# Design review: a minibinder against TsaE

The starting design was a 67-residue minibinder that sat on its target by way of one helix and one strand. The target was the tRNA threonylcarbamoyladenosine biosynthesis protein TsaE from an Elusimicrobiota bacterium, or possibly one domain of it.

Target sequence: MNTFKTSSPDETIDVAKDFAKKLCAGDFILLNGDIGCGKTTFLRGILEYLGSKKRVISSSFVLMRIYETKSFNIVHLDLYRTSGEFNYLELLEYADDRTVVAIEWPYDVSKYIRFKPYVIDIKLLKNDERRIVIKKYG

Starting binder: LEIIANKEPLSPRSRAAFDRAPALGIRLMRIMGLDLDDYTMIVEGEPREDDPSKAIIEVSLRPAPRN

The two are predicted to dock like this:
């Protein structure tokens, strides 16, 4: 398991860019953490590594974004509005041999274990620092 | 459910992905328990600046018009 401490958005982006090098089609990424902890910043770093410069926003009623990349597509789902009330198994339909699924607000991470996800835990610390823990299940 | 699709010119591959996006959005709405009749879905696609053969596609919702 990899643990990182960052002191700025740019440092968080750098951690995410290095992480993105490991991604393969079919992967699930669970972006876990409280509001304002850096989930969107981490996703931006992944996307910058993969060549996307589109600003990532979580402030509108955006249901989904699809980012085409050279190797695979990233489907970004923000499940905040569900409050965790949904059939987790239906999310498998979004992953295929050409897609990485990135989920903001996964809620109960234990229900995703069969997906063999990367779990990105981001915790806001004092002095605008973040702790980032990256785990791969399965 | 009303679907409004707004796109810039896209490559054939990106257009195929854009054309599939509404179905993916409807699937997610059902997973989330949203009533399709309550919303208008907006689908926007634009080519990437660094590689116009690839796109960014966004699916968003707004309240459906009433009467």
């Amino acid at each position: 398991m990899n643990t990182f401490k960052t002191s700025s958005p740019d440092e968080t982006i750098d951690v995410a860019k290095d992480f993105a090098k490991k991604l393969c089609a079919g992967d699930f990424i669970l972006l876990n953490g409280d509001i304002g902890c850096g989930k969107t910043t981490f996703l931006r770093g992944i996307l910058e590594y993969l060549g996307s410069k589109k600003r990532v926003i979580s402030s509108s009623f955006v249901l989904m974004r699809i980012y085409e990349t050279k190797s695979f597509n990233i489907v970004h789902l923000d499940l905040y509005r569900t409050s965790g009330e949904f059939n987790y198994l239906e999310l498998l339909e979004y992953a295929d041999d050409r897609t990485v699924v990135a989920i903001e607000w996964p809620y109960d991470v234990s229900k995703y274990i069969r997906f063999k996800p990367y779990v990105i835990d981001i915790k806001l610390l004092k002095n605008d620092e973040r702790r980032i823990v990256i785990k791969k299940y399965g | 459910l009303e679907i409004i699709a707004n796109k810039e010119p896209l490559s054939p591959r990106s257009r195929a992905a854009f054309d599939r996006a509404p179905a993916l959005g409807i699937r997610l709405m059902r997973i989330m328990g949203l009533d399709l009749d309550d919303y208008t879905m907006i689908v926007e696609g634009e080519p990437r600046e660094d590689d116009p053969s690839k796109a960014i596609i966004e699916v968003s919702l707004r309240p459906a018009p009433r009467n």

Every structure and binding outcome described here was computed, not measured.

The binder's third strand, from Ala55 to Leu61, paired backbone to backbone with the target between Phe61 and Glu68. Its first helix laid Leu24, Leu28, Ile31 and Met32 against a largely hydrophobic target patch that included Leu63, Met64, Phe86 and Tyr94. Salt bridges joined binder Arg27 to target Glu93 and binder Glu58 to target Arg65.

## 1. L28I+E58H

L28I+E58H sharply decreased predicted affinity relative to the starting design. In the binder's helix, Ile28 kept target Leu63 and reached Phe86, but lost Met64 and the backbone hydrogen bond to Tyr94. In its strand, His58 made a hydrogen bond to target Arg65 in place of the salt bridge. Either the altered shape or the missing charge could have been responsible.

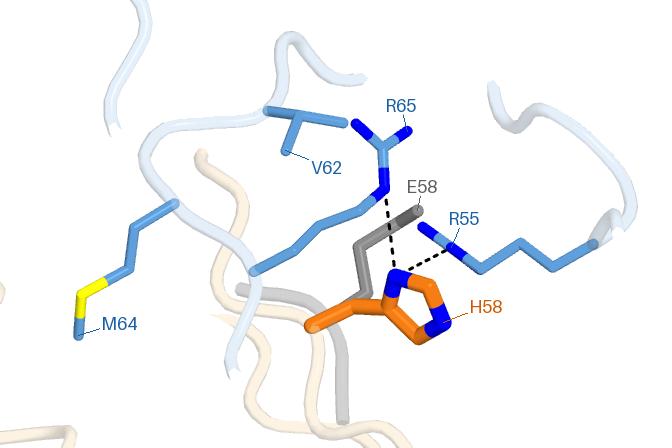
E58H near target Arg55, Val62 and Arg65, with the old side chain gray, the new one orange and target residues blue. These views use one predicted model apiece and draw its polar contacts as dashes; a bond that most other predictions lack is treated as absent in the text.

## 2. R13E+A17L

Computed binding went up with R13E+A17L, which became the current lead. Binder Ala17 had only grazed target Glu68, whereas the longer leucine reached from the helix to both Ile66 and Glu68. Binder position 13 stayed at the fringe despite its charge reversal. Added packing was a plausible explanation, although the substitutions were not tested separately.

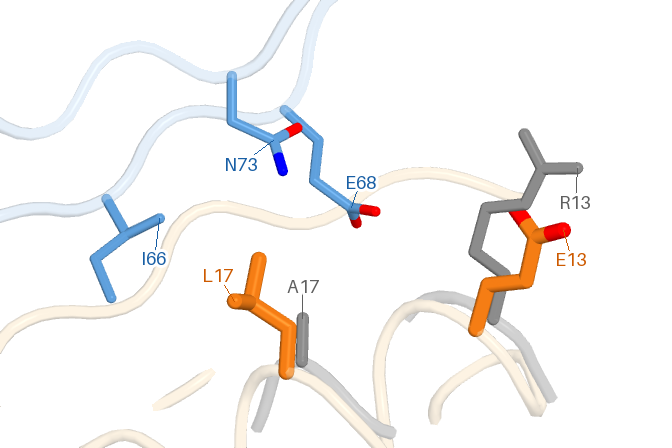
A17L and R13E with target Ile66, Glu68 and Asn73.

## 3. R27K+S60T

The R27K+S60T candidate was less likely to bind than the current lead, by the model. Binder Lys27 preserved the salt bridge to target Glu93 and the contact with Tyr94. On the strand, binder Thr60 met target Phe61 instead of Val62, while binder Tyr39 and Leu61 lost their packing against that ring. These modest shifts did not clearly identify a cause.

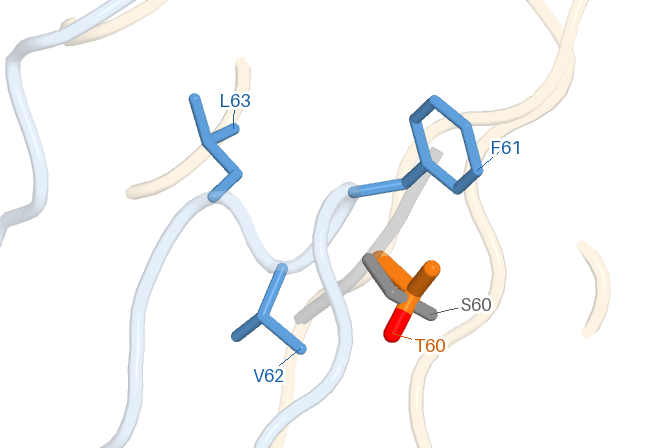
S60T beside target Phe61, Val62 and Leu63.

## 4. I31V+I57L

I31V+I57L was computed to be unfavorable. One carbon smaller than isoleucine, binder Val31 still touched target Phe86 and Glu90 but no longer reached Leu91. Binder Leu57 kept the backbone pairing with target Ile66 and added side-chain contact there. Thinner packing under the helix may have outweighed that addition.

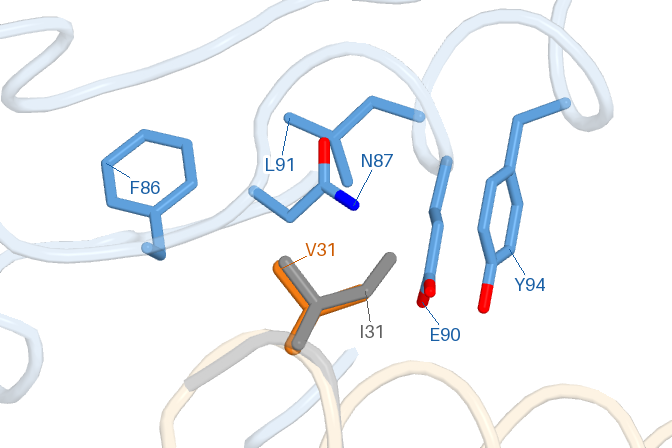
I31V among target Phe86, Glu90, Leu91 and Tyr94.

## 5. E46D+R48T

Predicted affinity was essentially unchanged by E46D+R48T, and the pair was not kept. Shortening Glu46 in the binder's second strand removed its salt bridge to target Lys54. In the following loop, binder Thr48 lost arginine's hydrogen bonds to the backbone of target Gly51 and Glu68. These peripheral polar links apparently contributed little overall, as is common where water competes for them.

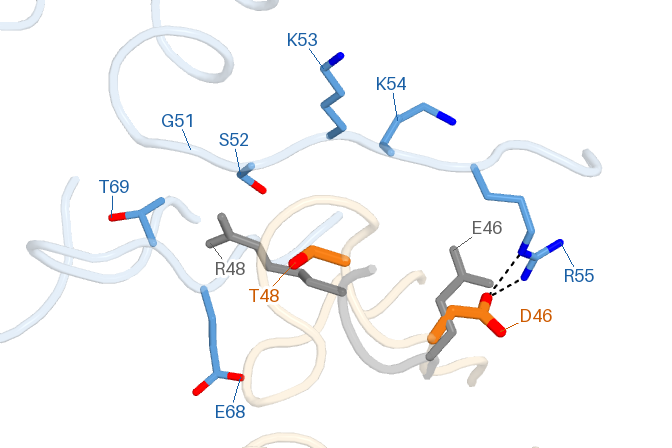
R48T and E46D near target Gly51, Ser52, Lys54, Arg55 and Glu68.

## 6. R15Q+R48L

With R15Q+R48L, predicted affinity increased, and both substitutions were carried forward. Binder Leu48 rested against target Ser52, trading arginine's hydrogen bonds for simple packing. Position 15 of the binder's helix had no stable target contact before or after. Binder Tyr39 and Leu61 lost their packing against target Phe61, as in candidate 3, suggesting that it was dispensable. The contacts left the gain largely unexplained.

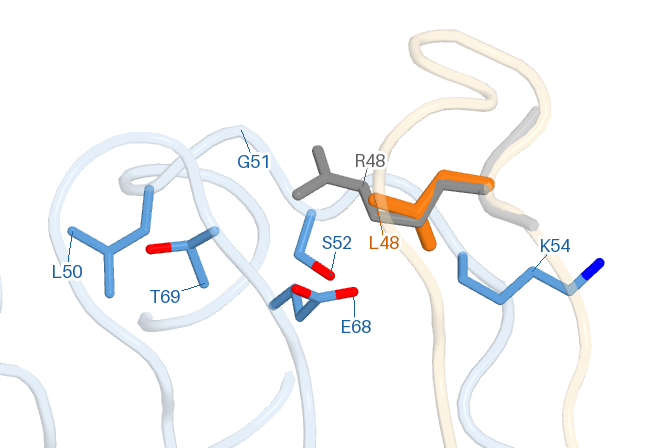
R48L with target Gly51, Ser52, Lys54 and Glu68.

## 7. E58L+V59Y

E58L+V59Y made the design far less likely to bind, by the model. The binder could not be placed reliably, so no new contacts could be read. In the current lead, binder Glu58 had formed the salt bridge to target Arg65, and binder Val59 had paired with the backbone of target Leu63 and Met64. Removing the charge while adding a bulky ring may have disrupted the middle of the strand pairing.

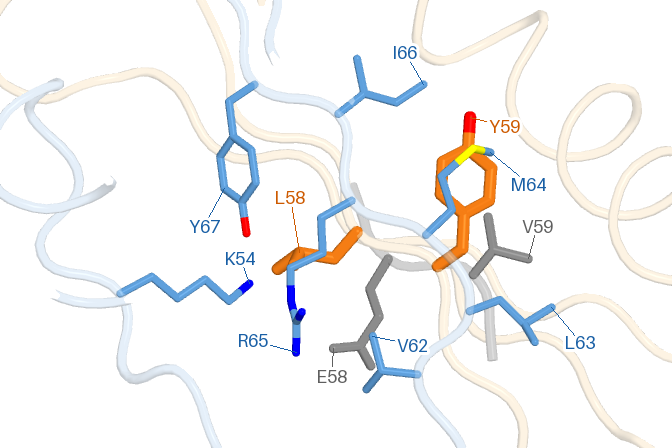
E58L and V59Y with target Val62, Leu63, Met64 and Arg65.

## 8. I31A+I56T

Computed binding went down for I31A+I56T. Binder Ala31 lost target Glu90 and Leu91 and lay against Thr82 and Phe86. On the strand, binder Thr56 kept target Tyr67 but lost Lys54. The backbone hydrogen bonds from binder Leu24 and Leu28 to target Tyr94 also disappeared, suggesting that the smaller side chains let the helix settle differently.

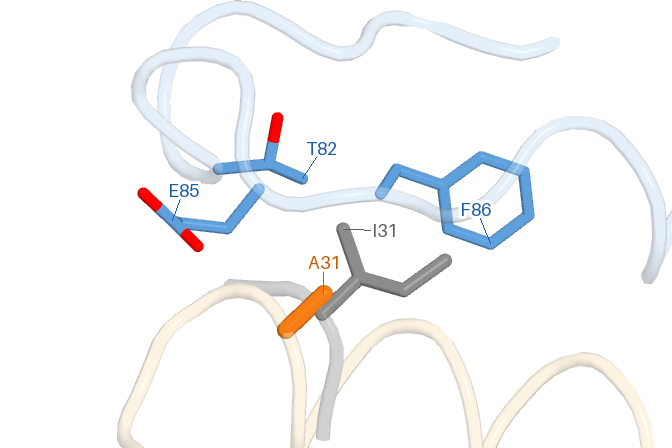
I31A near target Thr82, Glu85 and Phe86, with the old binder superimposed on the new pose.

## 9. L28K+I57M

L28K+I57M was computed to be strongly unfavorable. Binder Leu28 had nestled among target Leu63, Met64, Leu77, Leu79 and Tyr94. Lysine kept the packing with only the first two, though it added hydrogen bonds to the backbone of target Leu63 and Asp78. Those probably could not repay the cost of placing a charge in a hydrophobic pocket. Binder Met57 retained the pairing with target Ile66.

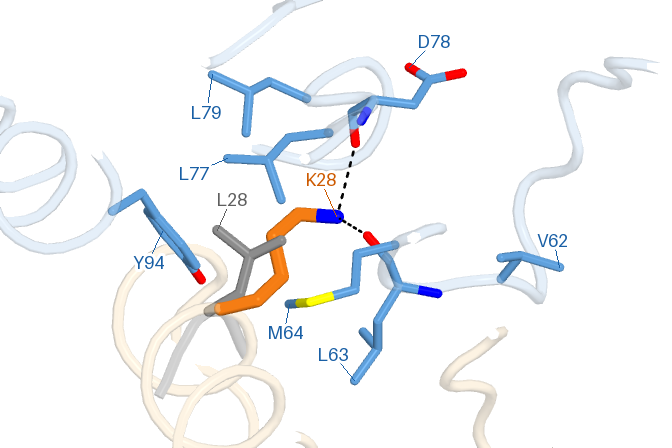
L28K among target Leu63, Met64, Leu77, Asp78, Leu79 and Tyr94.

## 10. M32S+V59M

M32S+V59M brought a large decrease in predicted affinity. Binder Met32 had spanned target Leu63, Leu79, Arg81 and Thr82, but the short, polar serine reached only Thr82. Binder Met59 kept the strand pairing and added contact with target Met64 and Ile66, while binder Leu28 lost target Leu77 and Tyr94. Less bulk on the helix and more on the strand may together have unsettled the hydrophobic cluster.

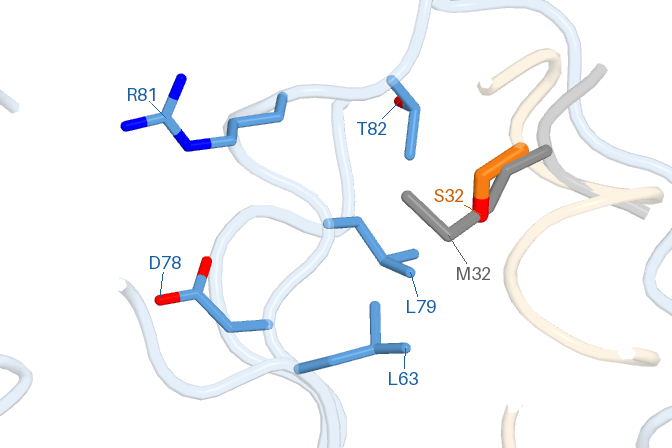
M32S with target Leu63, Leu79, Arg81 and Thr82.

## 11. L17F+I31M

Under L17F+I31M, computed binding went down steeply. Binder Phe17 exchanged target Ile66 for Asn73 while staying on Glu68, and binder Met31 lost target Leu91. Both hydrogen bonds from the helix backbone to target Tyr94 vanished. Valine, alanine and methionine at binder position 31 had now all missed target Leu91, suggesting that isoleucine's shape mattered as well as its size.

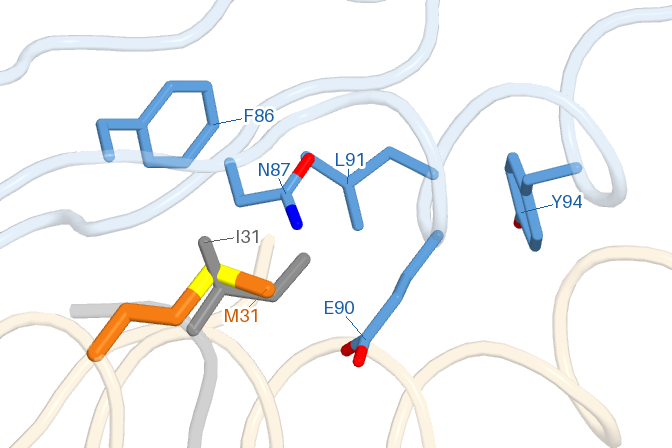
I31M beside target Phe86, Glu90, Leu91 and Tyr94.

## 12. S14I+V59A

The S14I+V59A candidate was much less likely to bind, by the model. Binder Ile14 touched target Glu68 but could not replace serine's hydrogen bond to it. Binder Ala59 maintained the strand pairing and contacted target Met64, yet the helix again lost its hydrogen bonds to target Tyr94. The missing hydroxyl, the reduced bulk on the strand, or both could have accounted for the result.

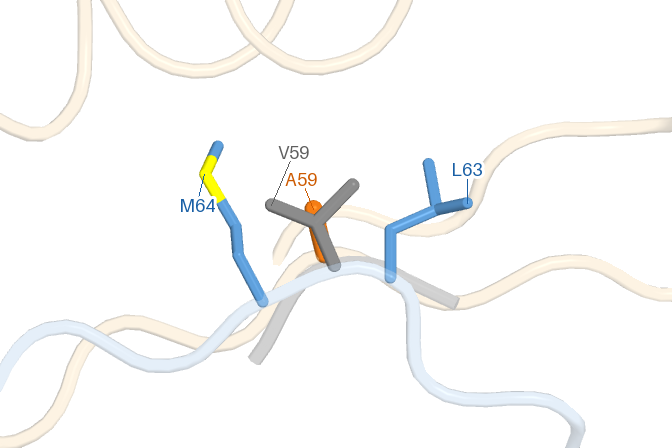
V59A opposite target Leu63 and Met64.

## 13. L34Y+I57Y

Predicted affinity decreased with L34Y+I57Y. In the loop after the helix, binder Tyr34 touched target Leu63 and hydrogen-bonded to Arg81, which binder Met32 no longer contacted. Binder Tyr57 kept its backbone pairing, lay against target Ile66 and Glu68, and hydrogen-bonded to the latter. These mostly richer contacts did not explain the decrease.

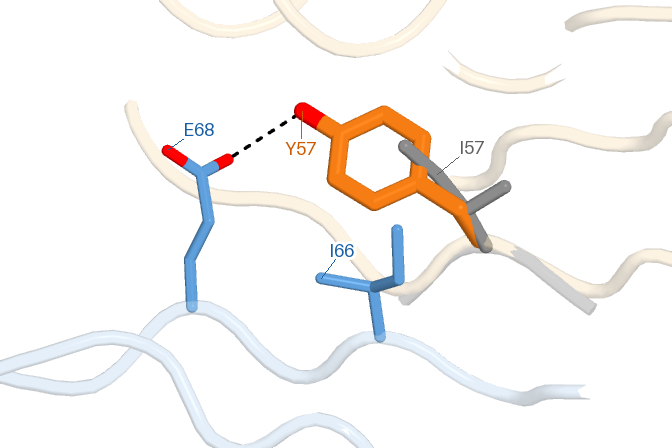
I57Y alongside target Ile66 and Glu68.

## 14. S14G+M29Y

S14G+M29Y was computed to be unfavorable. Binder Gly14 gave up the hydrogen bond to target Glu68, and glycine also tends to destabilize helices. Binder Tyr29 made firmer contact with target Leu63 than methionine had, but binder Leu28 lost packing against target Met64 and Tyr94, and binder Met32 lost target Leu79. The ring may have displaced its neighbors.

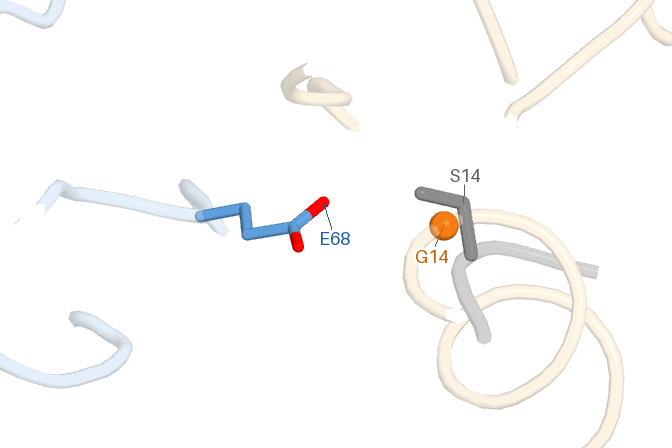
S14G next to target Glu68.

## 15. I42T+A55G

I42T+A55G made the design more likely to bind, by the model, and this candidate became the current lead. Position 42, in the binder's second strand, made no lasting target contact in either form, and binder Gly55 kept alanine's backbone hydrogen bonds to target Glu68. Farther along the strand, binder Ser60 gained target Phe61, and binder Leu61 gained packing and a backbone hydrogen bond with target Arg81. Binder Leu17 lost target Ile66. A small reseating of the strand may have helped, but neither substitution could be credited alone.

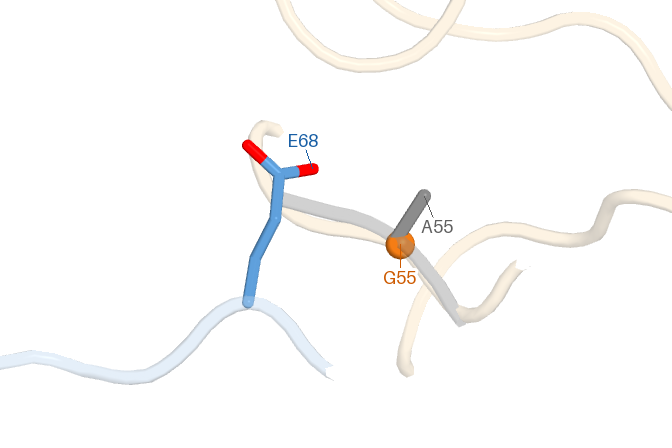
A55G opposite target Glu68.

## 16. R27Y+L48Q

Computed binding went far down with R27Y+L48Q. Binder Tyr27 replaced the salt bridge to target Glu93 with hydrogen bonds to Glu90 and the backbone of Asn87, and the helix lost its hydrogen bonds to target Tyr94. Binder Gln48 stayed on target Ser52 and added hydrogen bonds to it and to the backbone of Glu68. The losses clustered on the helix, making it the likelier source of the decline.

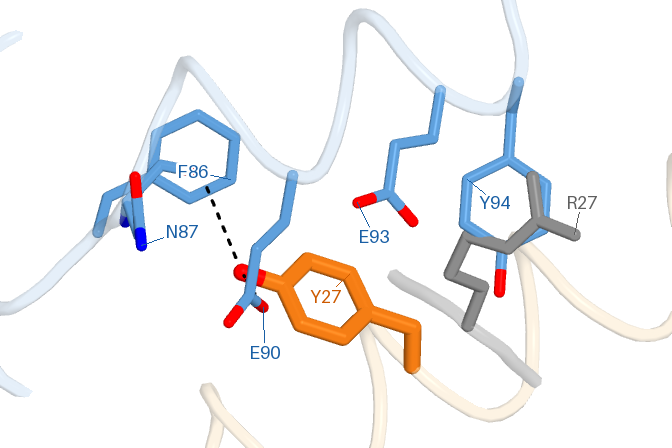
R27Y among target Asn87, Glu90, Glu93 and Tyr94.

## 17. G25L+I57A

G25L+I57A greatly decreased predicted affinity. Binder Leu25 pressed against target Met64, which glycine had hardly brushed, while binder Ala57 kept the pairing with target Ile66. Binder Leu24 lost its hydrogen bond to target Tyr94, binder Arg27 its salt bridge, and binder Leu28 its contact with target Leu63. The added leucine may have wedged the helix out of position.

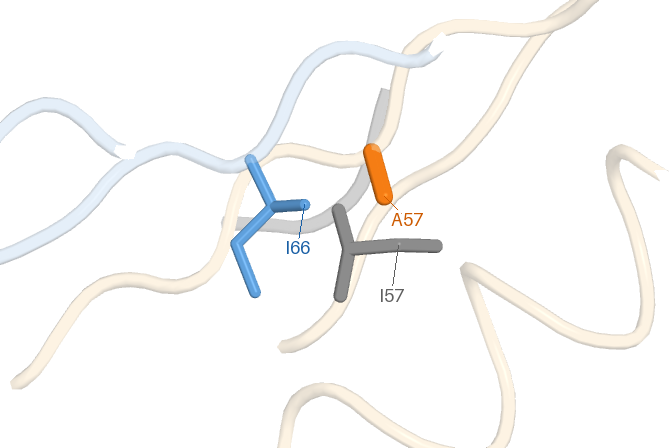
I57A beside target Ile66.

## 18. M32H+S60K

M32H+S60K was computed to be highly unfavorable. Binder His32 kept target Leu63 and Thr82 and reached Phe86, but lost Leu79 and Arg81. Binder Lys60 lay on target Val62 instead of Phe61. Binder Leu28 also lost target Leu79, and binder Leu61 its hold on target Arg81. Like serine, a polar histidine may have been a poor substitute for methionine's flexible, nonpolar chain.

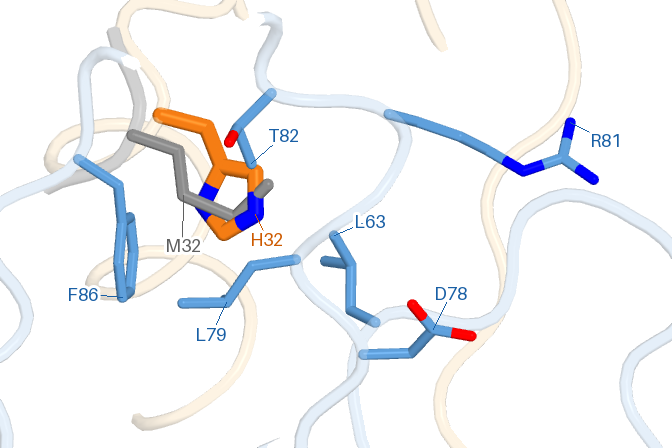
M32H with target Leu63, Leu79, Arg81, Thr82 and Phe86.

## The final design

Candidate 15 was the best overall, with predicted affinity far above that of the starting design. It carried R13E+R15Q+A17L+I42T+R48L+A55G, and its interface was modelled with confidence.

Final binder: LEIIANKEPLSPESQALFDRAPALGIRLMRIMGLDLDDYTMTVEGEPLEDDPSKGIIEVSLRPAPRN

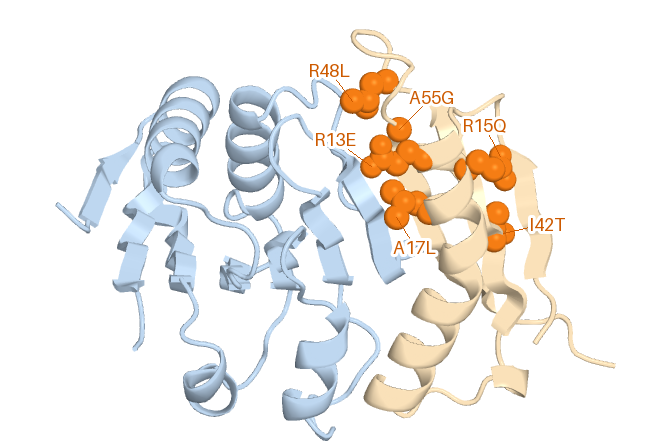
The final complex, with the target pale blue, the binder pale orange and side chains that differ from the start as orange spheres.

## What this target wants from a binder

The predictions favored a strand paired with target residues 61 to 68 and a helix seated closely on the adjoining hydrophobic patch. Substitutions always came in pairs, so preferences at single positions remain inferences.

On the binder's helix, the predictions favored nonpolar Leu24, Leu28, Ile31 and Met32 over the patch, with little bulk at position 25. They also favored binder Arg27 opposite target Glu93, and binder Ser14 as a small hydrogen-bond donor to target Glu68. Loss of the hydrogen bonds from the helix backbone to target Tyr94 repeatedly accompanied lower predicted affinity.

On the binder's strand, the favored residues were the β-branched Ile56, Ile57 and Val59, a small Ser60, and an acidic Glu58 facing target Arg65. Every candidate that replaced binder Leu28, Met32, Glu58 or Val59 showed a large drop in computed binding.

The predicted gains came from changes around this core, including leucines at binder positions 17 and 48 and glycine at 55. The predictions favored exploring those margins while avoiding polar or charged residues in the hydrophobic cluster, changes of size at binder positions 31 and 59, and new aromatic rings at the interface.